# Exploring a minibinder against a FeoA-like domain

Target sequence: MDQRVSTSLTLAQLPVGACAVVTRIVGGHELHRKLRGLGIRLGTELRVEHRRGSGLVVSAGNTRIALGGGIVEKLTVSRLDQPS

Starting binder: SEAEKELLLKLLDLANKFPGMIFKYEDPKGKPIFKLLPELDNPEVEKTPEFKEREAKARKRFEEIIEEFRKQQ

The target is a ferrous iron transporter FeoA-like domain-containing protein from Chromatiaceae, and the binder has 73 residues. The binder's first helix lies across a target sheet bearing His50, Arg52, Val57 and Arg64. Its first strand pairs with the target backbone at Arg64 and Ala66, while its second strand and the following loop meet target helices around Lys34, Leu38 and Ile71.

All structures and binding effects here are computed predictions, not laboratory measurements. Each candidate makes one or two swaps in the binder and is compared with the reference, the best design so far.

## The first helix and the strands

Q: What do L9F and D13N do to the starting design?

A: Predicted affinity holds steady, and the reference stays. Phe9 keeps leucine's contact with target His50 but loses target Arg52. Asn13 hydrogen-bonds to that arginine in place of a salt bridge, so the charge pair appears dispensable here.

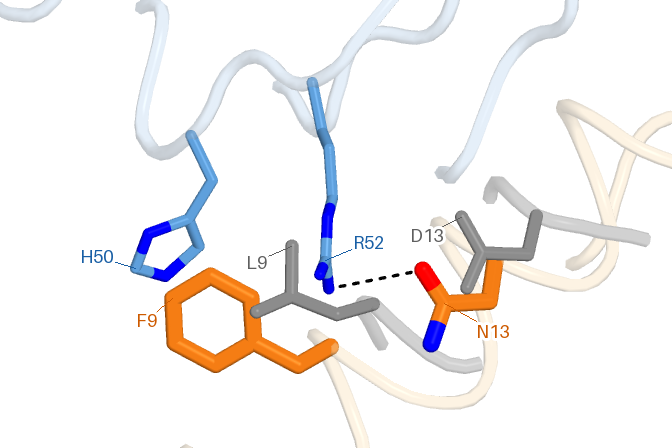
L9F and D13N beside target His50 and Arg52, with old side chains gray, new ones orange and target residues blue. Throughout, dashed lines are the polar contacts of just the one model drawn; the text counts only contacts that most of the models share.

Q: What about I22Y, in the first strand?

A: Predicted affinity barely moves. Tyrosine retains isoleucine's contacts with target Leu38, Leu67 and Ile71 and adds a hydrogen bond to the target's Lys34 backbone. Binder Lys24 loses its own backbone bond to the target, perhaps cancelling the gain.

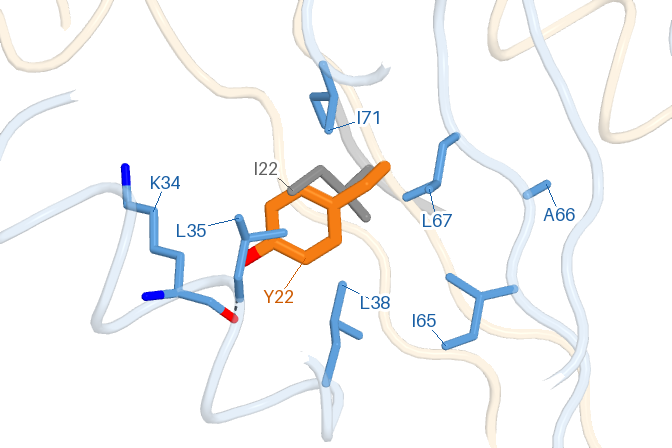
I22Y among target Lys34, Leu38, Leu67 and Ile71.

Q: How do K5L and A15I fare?

A: Predicted affinity falls. In the reference, binder Lys5 rests against target His50, and Ala15 grazes target Ala66, Leu67 and Gly68. Isoleucine may crowd that spot, but the candidate has no reliable placement to confirm it.

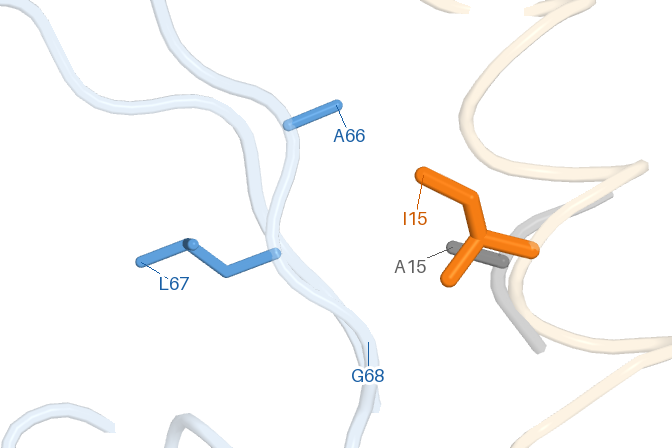
A15I near target Ala66, Leu67 and Gly68.

Q: And K5H with L37N?

A: Predicted affinity falls sharply, and the binding arrangement is uncertain. Binder Leu37 normally covers target Lys34 and Leu38, an oily surface that asparagine probably suits poorly. The Lys5 swap could also contribute.

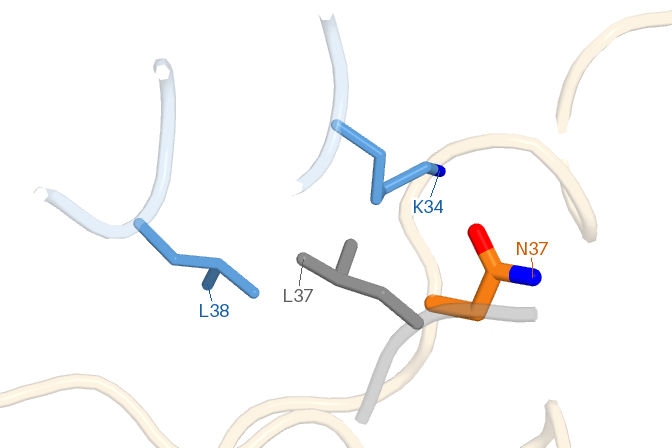
L37N overlaid on the reference pose, beside target Lys34 and Leu38.

Q: What follows from K24Q?

A: Predicted affinity rises, making this the new reference. Like lysine, glutamine touches target Leu38 and hydrogen-bonds to its backbone. It also reaches target Ile65 and turns a simple contact with target Thr63 into a hydrogen bond. Its amide seems well suited to this partly polar, partly oily spot.

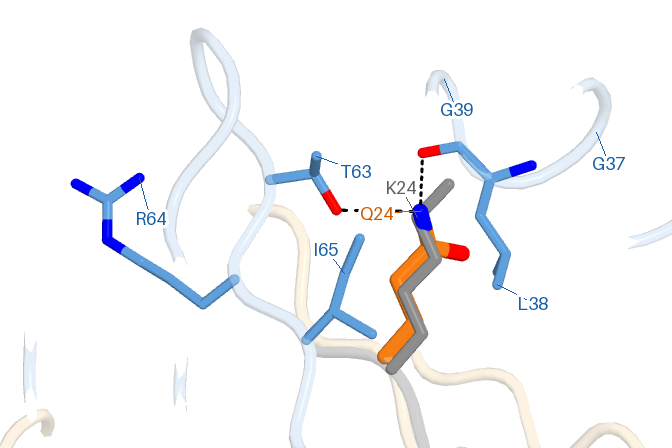
K24Q amid target Leu38, Thr63 and Ile65.

Q: How does L8R with I22L compare?

A: There is a steep fall in predicted affinity, with no dependable docking. Binder Leu8 sits among target His50, Val57 and Arg64, where another arginine might be repelled. Replacing Ile22 could also disturb the fit against target Leu38 and Leu67.

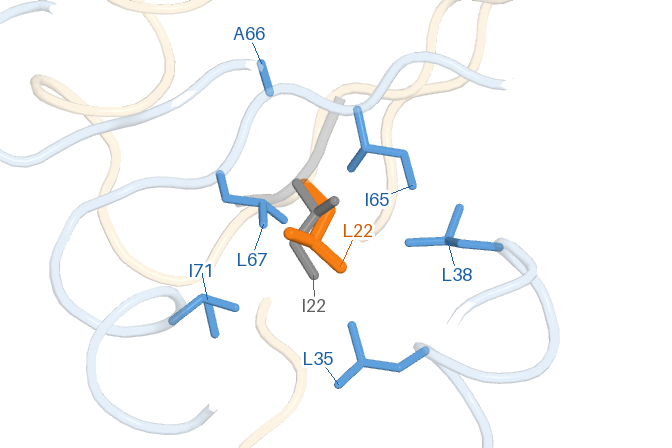
I22L near target Leu38, Leu67 and Ile71.

## The paired strand and the loop

Q: What happens with E26Q and E39V?

A: Predicted affinity rises greatly, and both swaps enter the reference. Gln26 adds a hydrogen bond to its existing contact with target Thr63. Val39 gives up glutamate's bond to the target's Ile71 backbone but nestles against both Ile71 and Lys34. Shedding charge beside nonpolar surface may help, though neither swap is isolated.

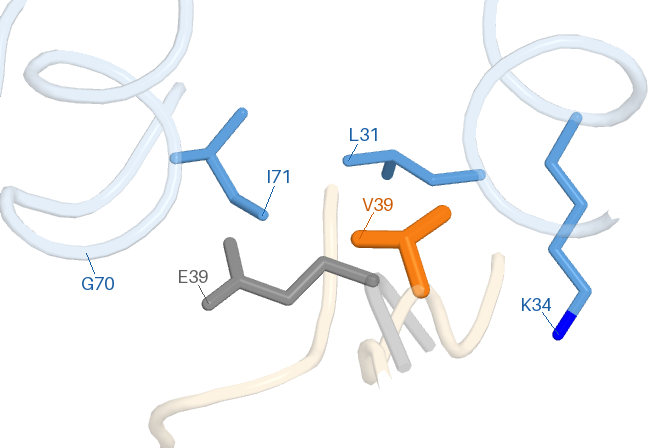
E39V beside target Leu31, Lys34 and Ile71.

Q: What is the effect of Y25H?

A: Predicted affinity falls heavily. Histidine preserves the backbone pairing with target Arg64 but loses tyrosine's side-chain contact with it. The broader ring probably provides an important platform for the arginine.

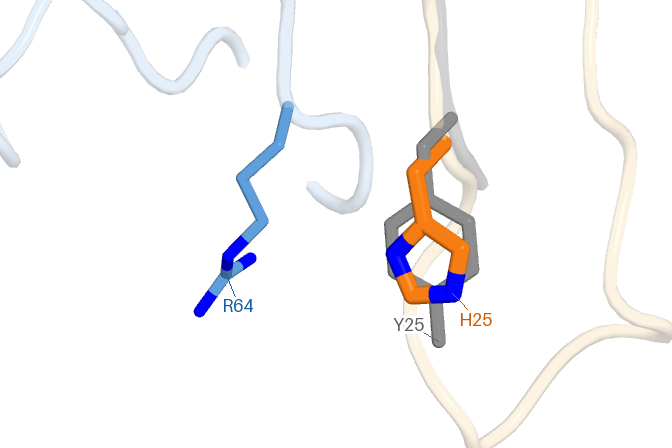
Y25H next to target Arg64.

Q: And F23V, two positions earlier?

A: Predicted affinity falls, although the backbone bond to target Ala66 survives. Binder Leu12 slips away from target His50 and Arg51, and binder Glu4 loses its salt bridge to target Arg64. Phenylalanine may work indirectly, bracing the binder's helix.

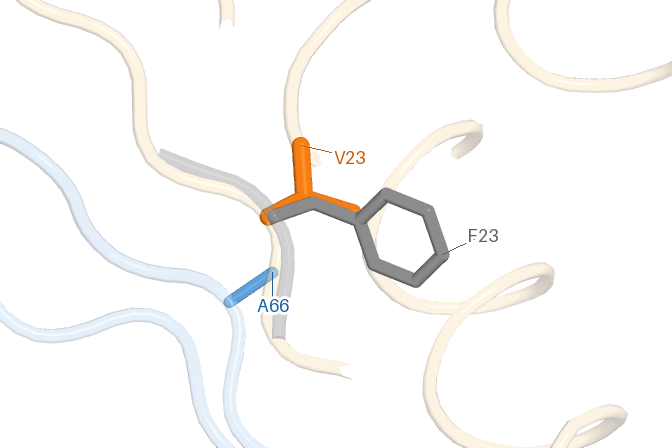
F23V opposite target Ala66.

Q: What comes of K35R and V39E?

A: The pair brings a fall in predicted affinity. Arg35 gains a hydrogen bond to the target's Gly37 backbone. Glu39 gains a salt bridge to target Lys74 but loses valine's contact with target Lys34. New polar bonds evidently do not guarantee a net gain.

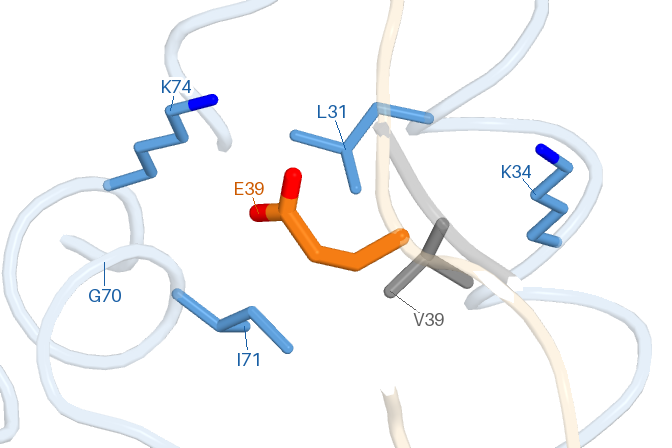
V39E among target Lys34, Ile71 and Lys74.

Q: Where do L37V and L40G lead?

A: Predicted affinity rises, and the reference takes both. Val37 touches target Lys34 and Leu38 just as leucine does, and position 40 has no persistent target contact before or after. Binder Ile22 regains target Ile71, but the contacts leave the improvement largely unexplained.

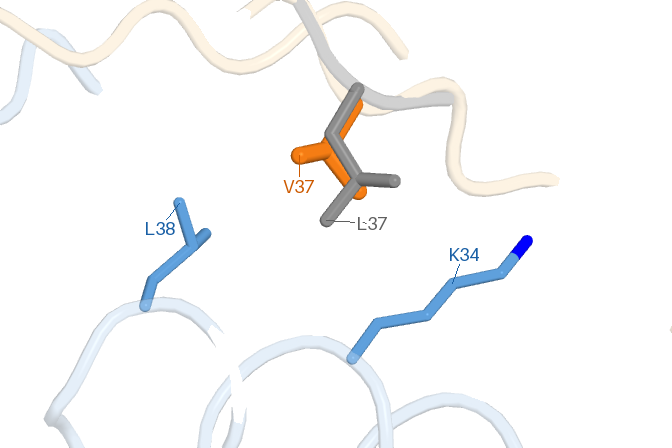
L37V against target Lys34 and Leu38.

## The helices and neighbouring strands

Q: How do L8H and N16Q turn out?

A: Predicted affinity falls a long way. His8 keeps leucine's target neighbours, His50, Val57 and Arg64, but is more polar. Gln16 loses asparagine's hydrogen bonds to the target backbone at Arg52 and Gly55, perhaps because it is too long. Either swap could be responsible.

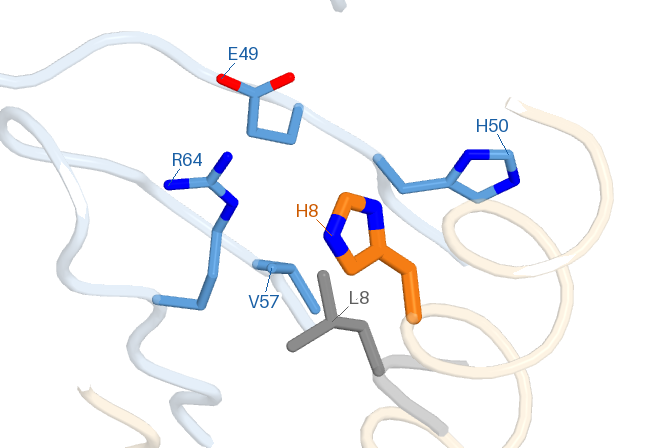
L8H among target His50, Val57 and Arg64.

Q: What about F23I with Q26E?

A: A large fall in predicted affinity follows. Ile23 still pairs with target Ala66, and Glu26 still touches target Thr63. As with F23V, binder Leu12 loses target His50 and Arg51, again suggesting a bracing role for phenylalanine. The restored charge may add to the cost.

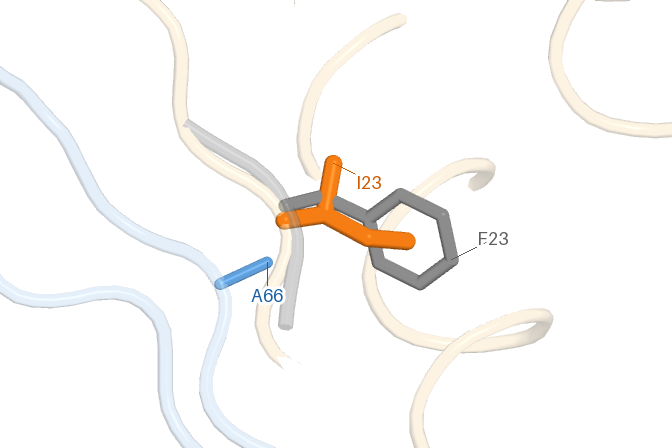
F23I opposite target Ala66.

Q: What do N16Y and V37W bring?

A: Predicted affinity falls. Tyr16 forfeits the bonds to the target backbone at Arg52 and Gly55, while Trp37 keeps target Leu38 but trades Lys34 for Gly37. Both rings may be too bulky for their sites.

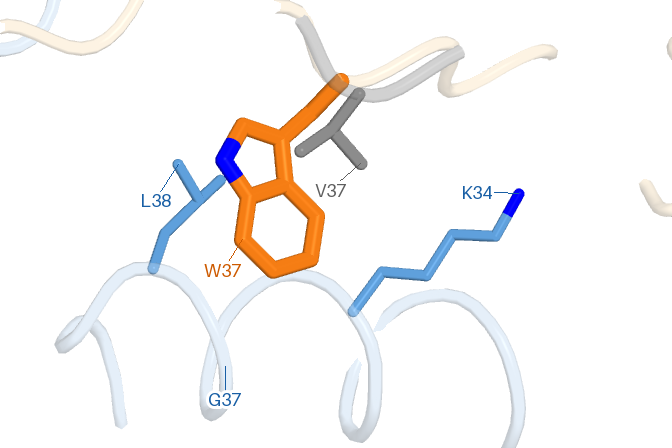
V37W near target Lys34, Gly37 and Leu38.

Q: How does L9P perform?

A: Predicted affinity is about the same, and the reference stands. Proline keeps target His50 and loses Arg52, as phenylalanine does. Since proline usually strains a helix, this tolerance deserves caution.

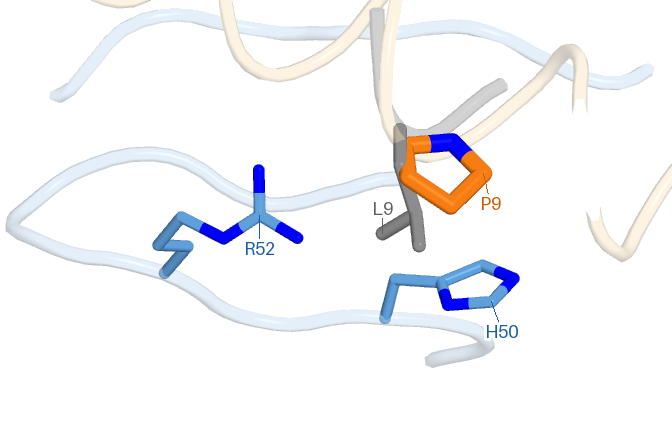
L9P beside target His50 and Arg52.

Q: And P43N, in the second helix?

A: No clear change appears in predicted affinity, so proline stays. Both side chains touch target Glu30, suggesting that this peripheral contact is undemanding.

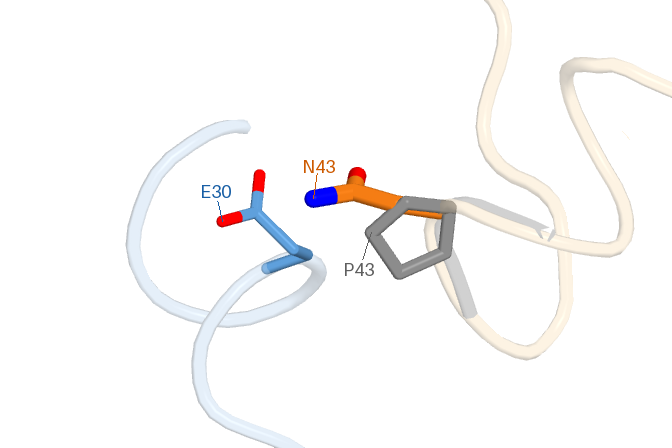
P43N next to target Glu30.

Q: What results from L8Y and D13Q?

A: Predicted affinity falls steeply. Tyr8 loses leucine's contact with target Val57, Gln13 loses the salt bridge to target Arg52, and binder Glu4 parts from target Arg64. Given the earlier tolerance of Asn13, a poor fit at position 8 is plausible but unproven.

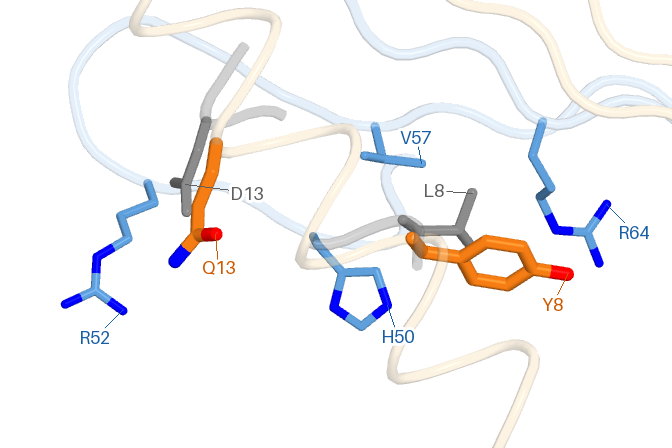
L8Y and D13Q with target His50, Arg52, Val57 and Arg64.

Q: What does E4D do?

A: It leaves predicted affinity essentially unchanged and is not carried forward. The shorter acid still forms the salt bridge with target Arg64, so either length appears to serve.

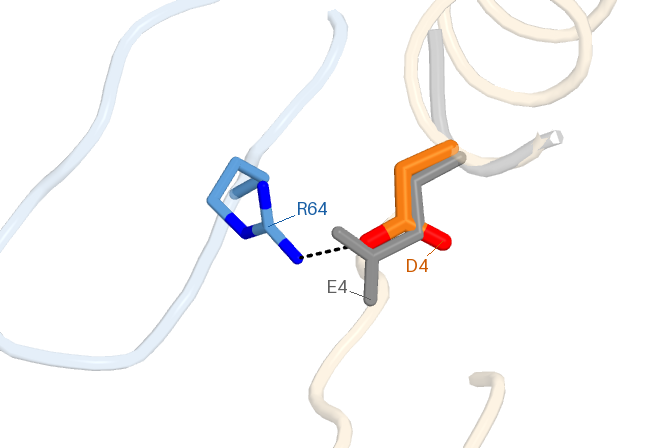
E4D beside target Arg64.

Q: How do A15V and V37Y compare with the reference?

A: Predicted affinity falls substantially. Val15 adds target Gly68 to alanine's contacts with Ala66 and Leu67, possibly crowding them. Tyr37 keeps target Leu38 but, like tryptophan, loses Lys34. Binder Gln24 also loses its hydrogen bond to target Thr63.

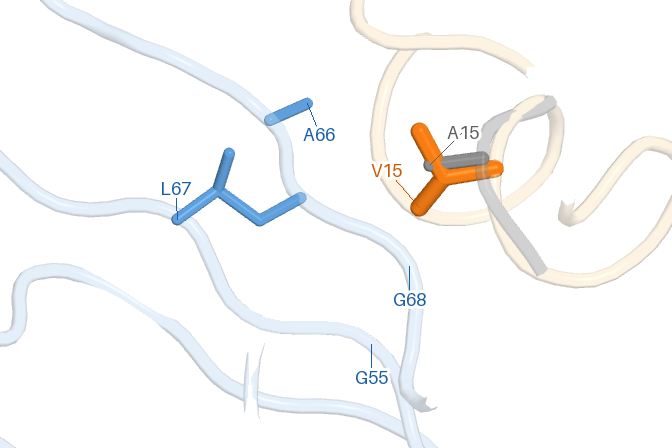
A15V near target Ala66, Leu67 and Gly68.

## The whole interface

The best design carries K24Q, E26Q, L37V, E39V and L40G. Its predicted affinity is far above that of the start, and its interface is modelled with confidence.

Final binder: SEAEKELLLKLLDLANKFPGMIFQYQDPKGKPIFKLVPVGDNPEVEKTPEFKEREAKARKRFEEIIEEFRKQQ

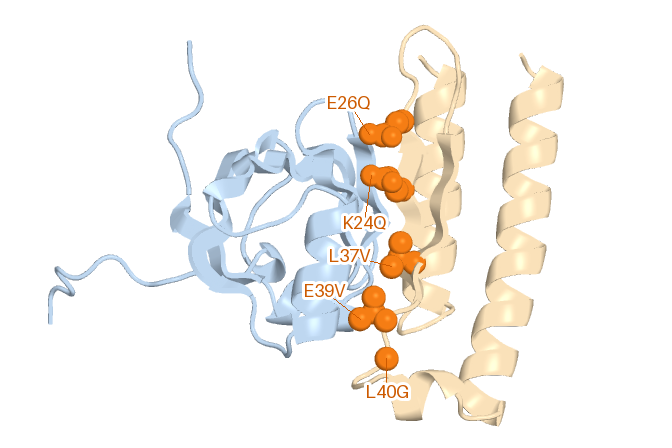
The final complex, with the target pale blue, the binder pale orange and changed side chains as orange spheres.

The predictions favor a binder strand paired with target Arg64 and Ala66, carrying large aromatics at Phe23 and Tyr25; smaller replacements cost predicted affinity even when the pairing survives. Beside target Thr63, they favor neutral glutamine at binder position 24 and probably 26.

On the binder's helix, they favor keeping Leu8 and Leu12 against the target's Val57 patch, a small Ala15, and Asn16 to bond with the target backbone. Leu12 is never swapped, and evidence for the others comes from paired swaps. Around target Lys34, Leu38 and Ile71, the preferred binder residues are nonpolar Ile22 and compact valines at 37 and 39, alongside Gly40.

Binder positions 4, 9, 13 and 43 tolerate some variation. The predictions discourage polar or bulky residues at 8, enlargement at 15 or 16, large rings or asparagine at 37, and acids at 26 or 39.